# Fitting a helical minibinder to a Gp6-like connector protein

How can a small protein cover a surface that mixes oily side chains, charged groups and flexible loops? Burying hydrocarbon is generally favorable, but a polar group stripped of water needs a new partner. That is the problem posed here to a 68-residue minibinder by its target, a Gp6-like head-tail connector protein from Bacilli.

Target sequence: MAFEINIIDRVRTRIPEIGSDLIYELETTALDRIKLRLGLTEFPIELNSIAVEVICAMYNRSFREGVKTEGVDTFSITFVDDILKEYETEFSRYLAIKEKQANTNRGVLRFL

Starting binder sequence: SLRREIADLMSEILASMFYLARIKRENEGAGRTDWKPDYARRHRELMAMIRELRRLQAELAALEAASN

Predicted complex (target, then binder):
């Protein structure tokens, strides 16, 4: 039985009308910005649900606010970063858990 | 329908905007310049799509006002 949950499939379930080119670019941008914000090289499965939420927020906000001709070059950076601020608590919690796991794995007592 | 055309064009515009922002960011960080002609062409195409979107939105607004 497949245990993995595809981020794109989950976004399409919530936004069935979303076009393939748009969802691909939203996922790419969201995952890249989350990884940069958290200092990660690989996107962890533990954050898949947050990624789905962020992508959907990017979609909904883009259609609500419409299109501007100024700032096309920098649009995705500031836009996504503003959305990610809403998840700062969850991101901090994730990093704290991973820091504890890393300290435990450096030859200290294993979890019980 | 006109609403469907607007939604489809908006989706294409947004995909292009995110794509172009990413390409510029990635290539400027790497110090490459061979991407710039294609970027400029795609940017012009994006601006044309935005002008078309504005036209369709105005058409929809006129039709809705006439229906009220």

All structures and binding effects are computed estimates, untested by experiment. Each candidate is made from, and compared with, the best design so far, called the template.

## The first helix, near target Leu22 and Phe63

Is mutating binder leucine 14 to phenylalanine predicted to improve on the template? No, it is a large step backward. Leu14 rests against target Leu22, Ser62 and Phe63, whereas the candidate cannot be placed reliably. The larger ring may be hard to accommodate in this particular template.

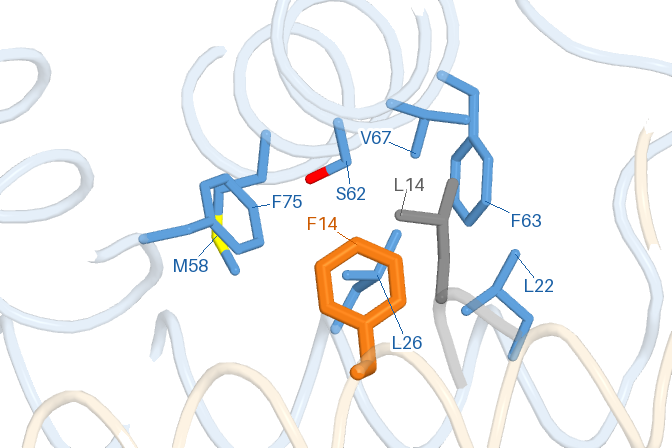
Leucine 14 to phenylalanine, with the old side chain gray, the new one orange, and target residues including Leu22, Ser62 and Phe63 blue. In every panel, a dashed line is a polar contact in that particular model; the text counts only contacts that most of the models share.

True or false: alanine 15 to glycine strengthens predicted binding? False; it becomes far weaker. The alanine methyl touches target Asp21 and Leu22, and without it no convincing complex emerges. Glycine probably costs both packing and helix stability.

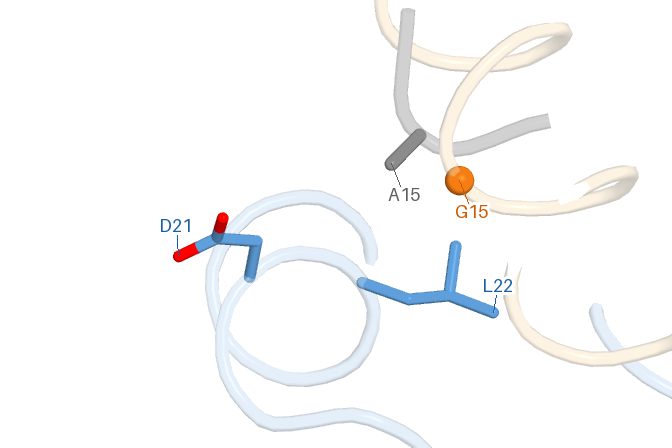
Alanine 15 to glycine, beside target Asp21 and Leu22.

Does serine 11 to asparagine reduce the binder's predicted affinity? No, it raises it. Serine only grazes target Gly19, Leu22 and Phe63. The longer asparagine hydrogen-bonds to the Gly19 backbone and lies against Leu22, which plausibly explains the gain. Asn11 joins the template.

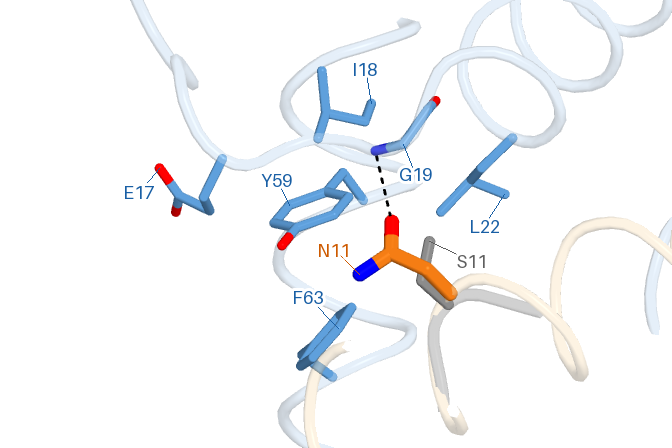
Serine 11 to asparagine, near target Gly19, Leu22 and Phe63.

Where does methionine 10 to lysine land relative to the template? Far below it in predicted binding. Methionine covers target Phe63, Gly66 and Val67, while lysine keeps only Phe63, and binder Ile13 shifts from Val67 to Phe63. A charged tip seems ill suited to this largely nonpolar patch.

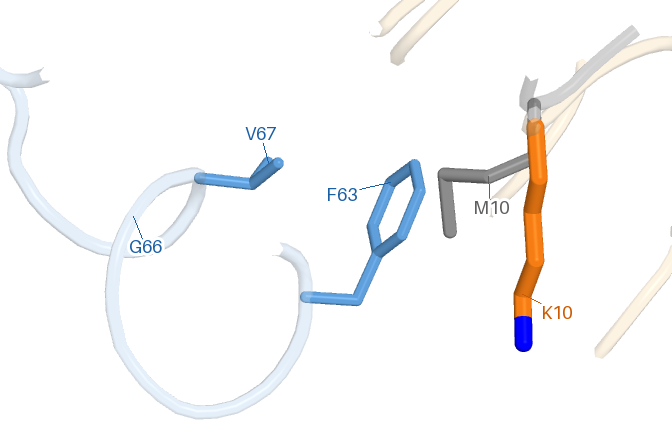
Methionine 10 to lysine, with target Phe63, Gly66 and Val67.

Does alanine 15 to valine reduce modeled binding? Yes, greatly. Alanine's fit against target Asp21 and Leu22 gives way to an uncertain placement. Since glycine also fails, the position appears to want a small side chain that favors a helix.

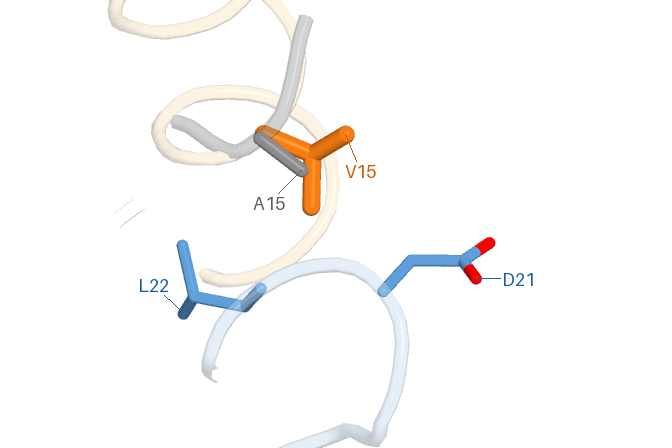
Alanine 15 to valine, beside target Asp21 and Leu22.

## Polar contacts and the patch around binder Phe18

Is asparagine 11 to valine, with lysine 24 to tyrosine, a predicted improvement? No, it is a major setback, with no dependable binding arrangement. Valine cannot make the side-chain hydrogen bond to target Gly19, and tyrosine cannot replace lysine's salt bridge to target Asp73. Either loss could matter.

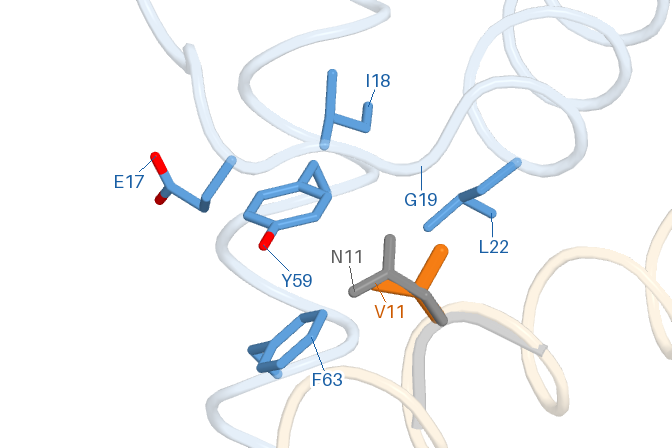
Asparagine 11 to valine, overlaid on the template's pose near target Gly19 and Leu22.

True or false: combining phenylalanine 18 to threonine, alanine 21 to glycine, leucine 46 to tyrosine and arginine 54 to asparagine strengthens computed binding? False; it drops sharply, and the complex becomes uncertain. In the template, Phe18 spans target Leu26, Thr29, Met58, Ser76 and Phe79, Ala21 meets target Asp73, and the other two make glancing contacts. Losing the ring is a likely cause, though it is not tested alone.

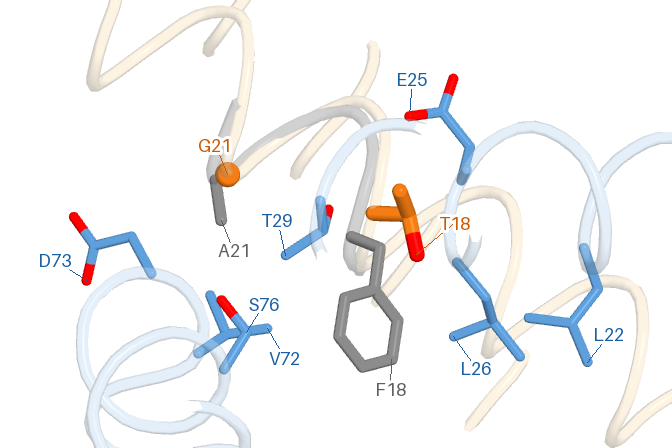
Phenylalanine 18 to threonine and alanine 21 to glycine, overlaid on the template's pose near target Leu26, Thr29 and Asp73.

Does arginine 22 to tyrosine, with leucine 53 to isoleucine, reduce expected affinity? Yes, severely, and no clear placement remains. Arg22 forms a salt bridge with target Glu25 and touches Thr28, while binder Leu53 only brushes target Val67. The lost charge pair is the more obvious suspect, but either mutation may contribute.

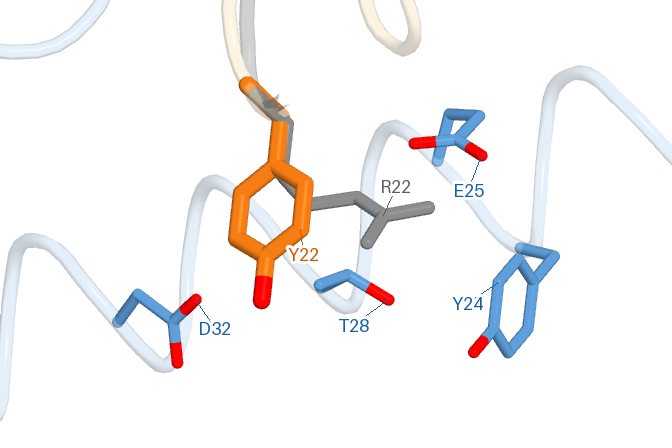
Arginine 22 to tyrosine, overlaid on the template's pose near target Glu25 and Thr28.

## The second helix, along target Val67 to Asp73

Where does methionine 47 to lysine, with arginine 54 to leucine, land? Above the template in predicted binding. Lysine keeps methionine's contact with target Thr69, adds Val72 and forms a salt bridge with Asp73. Leucine, like the arginine before it, merely skims target Val67 and Thr69. The new charge pair may help, although this comparison cannot divide the credit. Both mutations are carried forward.

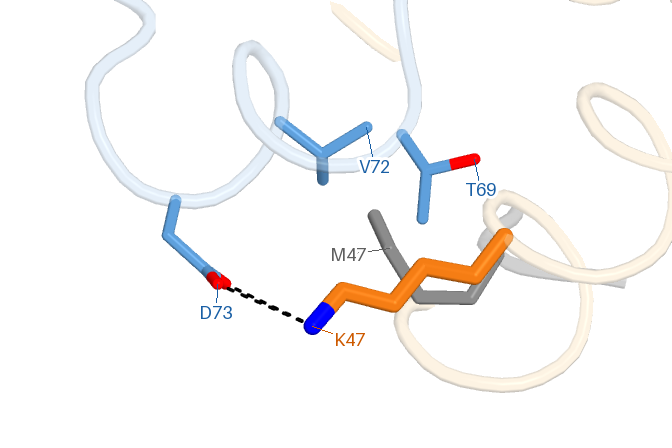
Methionine 47 to lysine, with target Thr69, Val72 and Asp73.

Do tyrosine 19 to phenylalanine, alanine 21 to threonine, leucine 46 to arginine and isoleucine 50 to valine together reduce modeled binding? Yes, by a wide margin. Position 19 still meets target Glu25, but position 21 loses Phe75, and position 46 trades Val72 for a faint touch on Asp73. The shorter Val50 gives up isoleucine's hold on target Val67, Lys68, Thr69 and Val72. Thinner nonpolar packing probably underlies the decline.

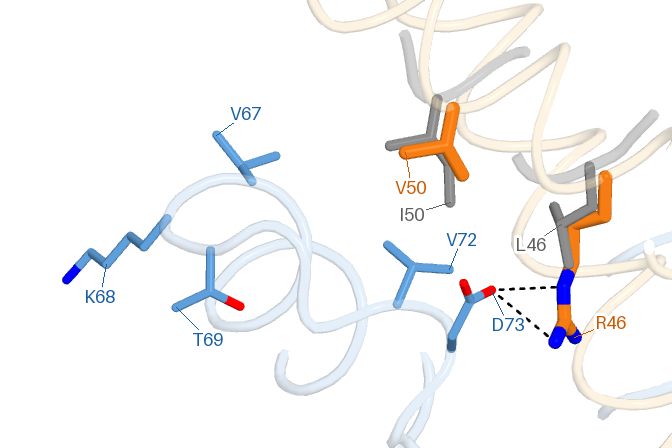
Isoleucine 50 to valine and leucine 46 to arginine, near target Val67, Thr69, Val72 and Asp73.

## Both helices, around target Phe63 and the adjoining loop

Is leucine 14 to phenylalanine predicted to improve the present template? No, it is again a large step backward. Leucine still sits against target Leu22, Ser62 and Phe63, and the ring again leaves the complex unresolved, perhaps through crowding in this setting.

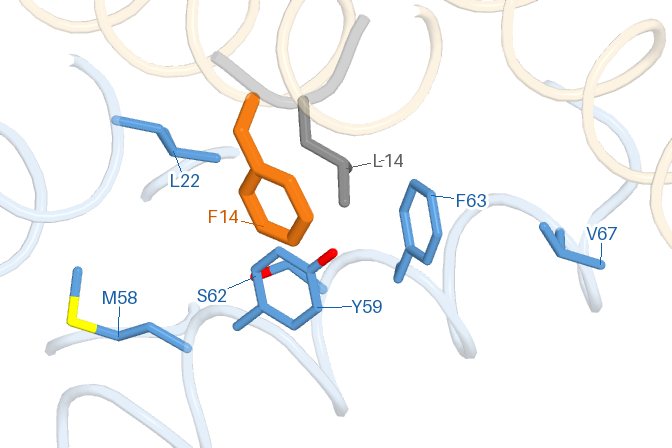
Leucine 14 to phenylalanine, among target Leu22, Met58, Ser62 and Phe63.

True or false: alanine 7 to phenylalanine strengthens predicted binding? False; it gets weaker. Alanine hardly reaches target Phe63, whereas the ring contacts both Phe63 and Glu17. Elsewhere, however, binder Lys47 loses its salt bridge, and binder Phe18 and Ala21 leave target Ile77 and Phe75, respectively. Those losses may outweigh the local gain.

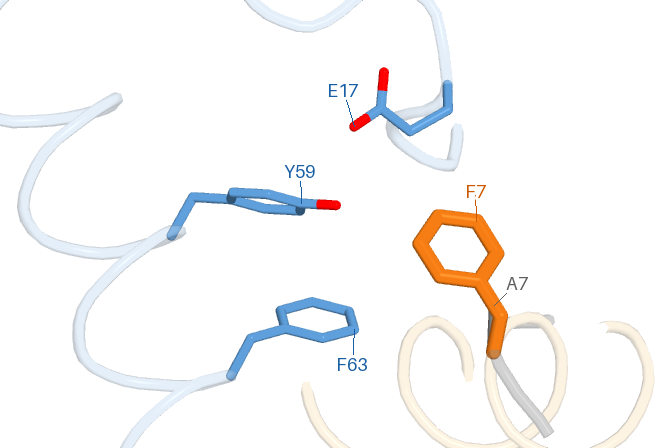
Alanine 7 to phenylalanine, with target Glu17, Tyr59 and Phe63.

Does returning leucine 54 to arginine reduce computed affinity? Yes, it does. Both side chains only skirt the target loop around Val67 and Thr69, so direct contacts explain little. Leucine is favored in this template, possibly indirectly, since the first helix loses contacts with target Gly66, Phe75 and Ile77 when arginine returns.

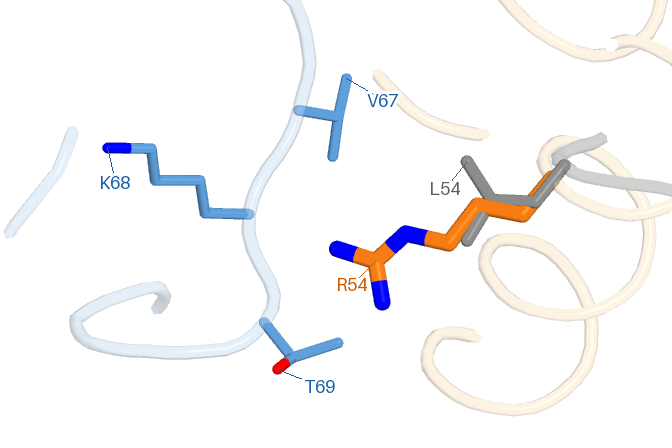
Leucine 54 to arginine, near target Val67, Lys68 and Thr69.

Where does methionine 10 to glutamine, with isoleucine 13 to lysine, land? Far below the template in the predictions. Glutamine retains target Phe63 but loses Gly66 and Val67, and lysine scarcely reaches Val67, where isoleucine sat firmly. As with lysine at position 10, polar replacements seem to cover this patch poorly.

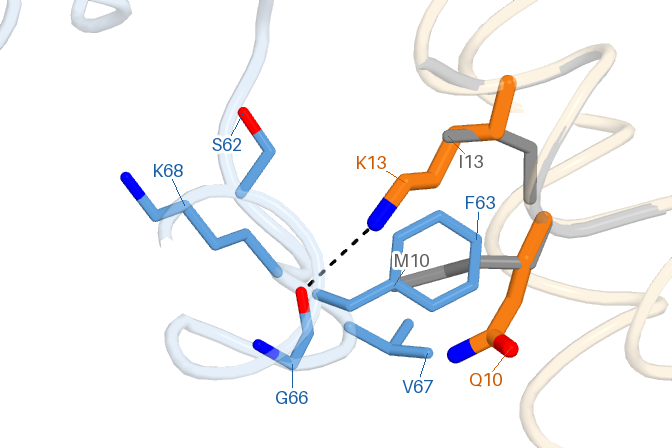
Methionine 10 to glutamine and isoleucine 13 to lysine, near target Phe63, Gly66 and Val67.

Do methionine 10 to leucine, asparagine 11 to tryptophan, alanine 15 to threonine and methionine 17 to arginine reduce expected binding? Yes, drastically, leaving no trustworthy complex. The set removes the hydrogen bond to target Gly19, puts a branched residue where valine failed, and brings charge to a position that touched target Val67 and Phe75. Any of these could hurt, and the effect of Leu10 cannot be separated.

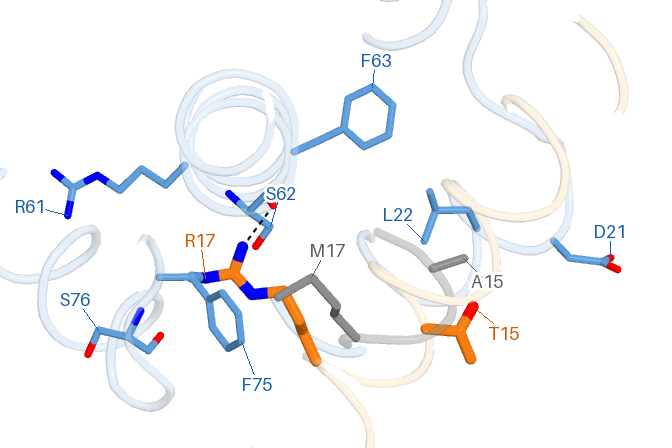
Methionine 17 to arginine and alanine 15 to threonine, near target Asp21, Leu22 and Phe75.

Is a candidate with arginine 25 to isoleucine, leucine 46 to tryptophan, lysine 47 to tryptophan and arginine 51 to asparagine a predicted improvement? No, it falls far behind. Position 25 keeps target Ile77, but position 51 loses its light touch on Thr69. Neither tryptophan settles against the target, so these positions surrender their packing with Val72 and the salt bridge to Asp73. The rings may be too bulky here.

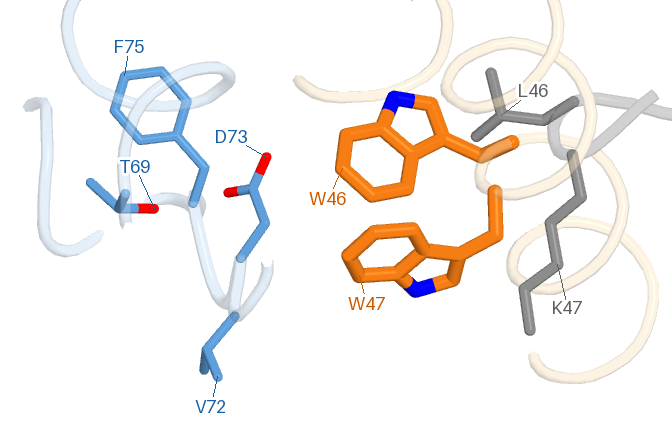
Lysine 47 to tryptophan and leucine 46 to tryptophan, near target Thr69, Val72 and Asp73.

True or false: alanine 7 to phenylalanine, leucine 14 to phenylalanine, lysine 47 to methionine and leucine 54 to arginine together strengthen predicted binding? True, it improves, and all four are kept. Phe7 reaches target Glu17 and Phe63. Phe14 retains leucine's partners and adds target Gly66 and Val67, which binder Met10 relinquishes. Met47 keeps only target Val72, while Arg54 now hydrogen-bonds to the backbone of target Val67. Phe7, Phe14 and Arg54 each fare worse when introduced alone, suggesting that the combination lets the helices settle differently. No single mutation can claim the gain.

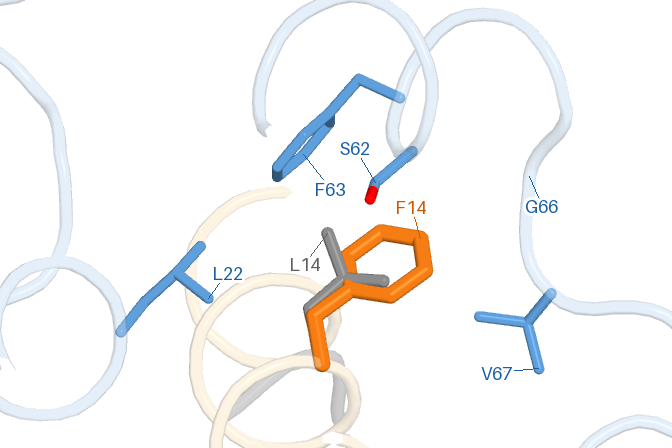
Leucine 14 to phenylalanine, with target Leu22, Ser62, Phe63, Gly66 and Val67.

## The whole interface

This last candidate is the best overall, with far better predicted binding than the start. It differs from the start only at Phe7, Asn11 and Phe14, and its interface is modeled with confidence.

Final binder sequence: SLRREIFDLMNEIFASMFYLARIKRENEGAGRTDWKPDYARRHRELMAMIRELRRLQAELAALEAASN

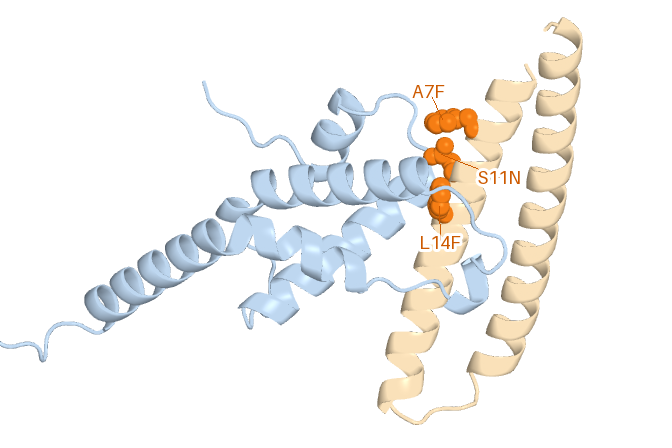
The final complex, with the target pale blue, the binder pale orange and the side chains that differ from the start as orange spheres.

The predictions favor a nonpolar face on the binder's first helix, with Met10, Ile13 and residue 14 covering the target's Phe63 and Val67 region, and Phe18 against target Leu26, Met58 and Phe79. Position 15 does best as alanine. Around this core, they favor Asn11 bonding to the target's Gly19 backbone and, less certainly, Arg22 pairing with target Glu25. On the second helix, medium-sized hydrophobic residues such as Leu46 and Ile50 suit target Val72 and Val67.

The predictions disfavor lysine at position 10, glycine or valine at 15, and combinations that place polar residues at 10 and 13 or tryptophans at 46 and 47. Phenylalanines at 7 and 14 are favored only in the candidate that has both alongside Met47 and Arg54, so these positions are best judged together.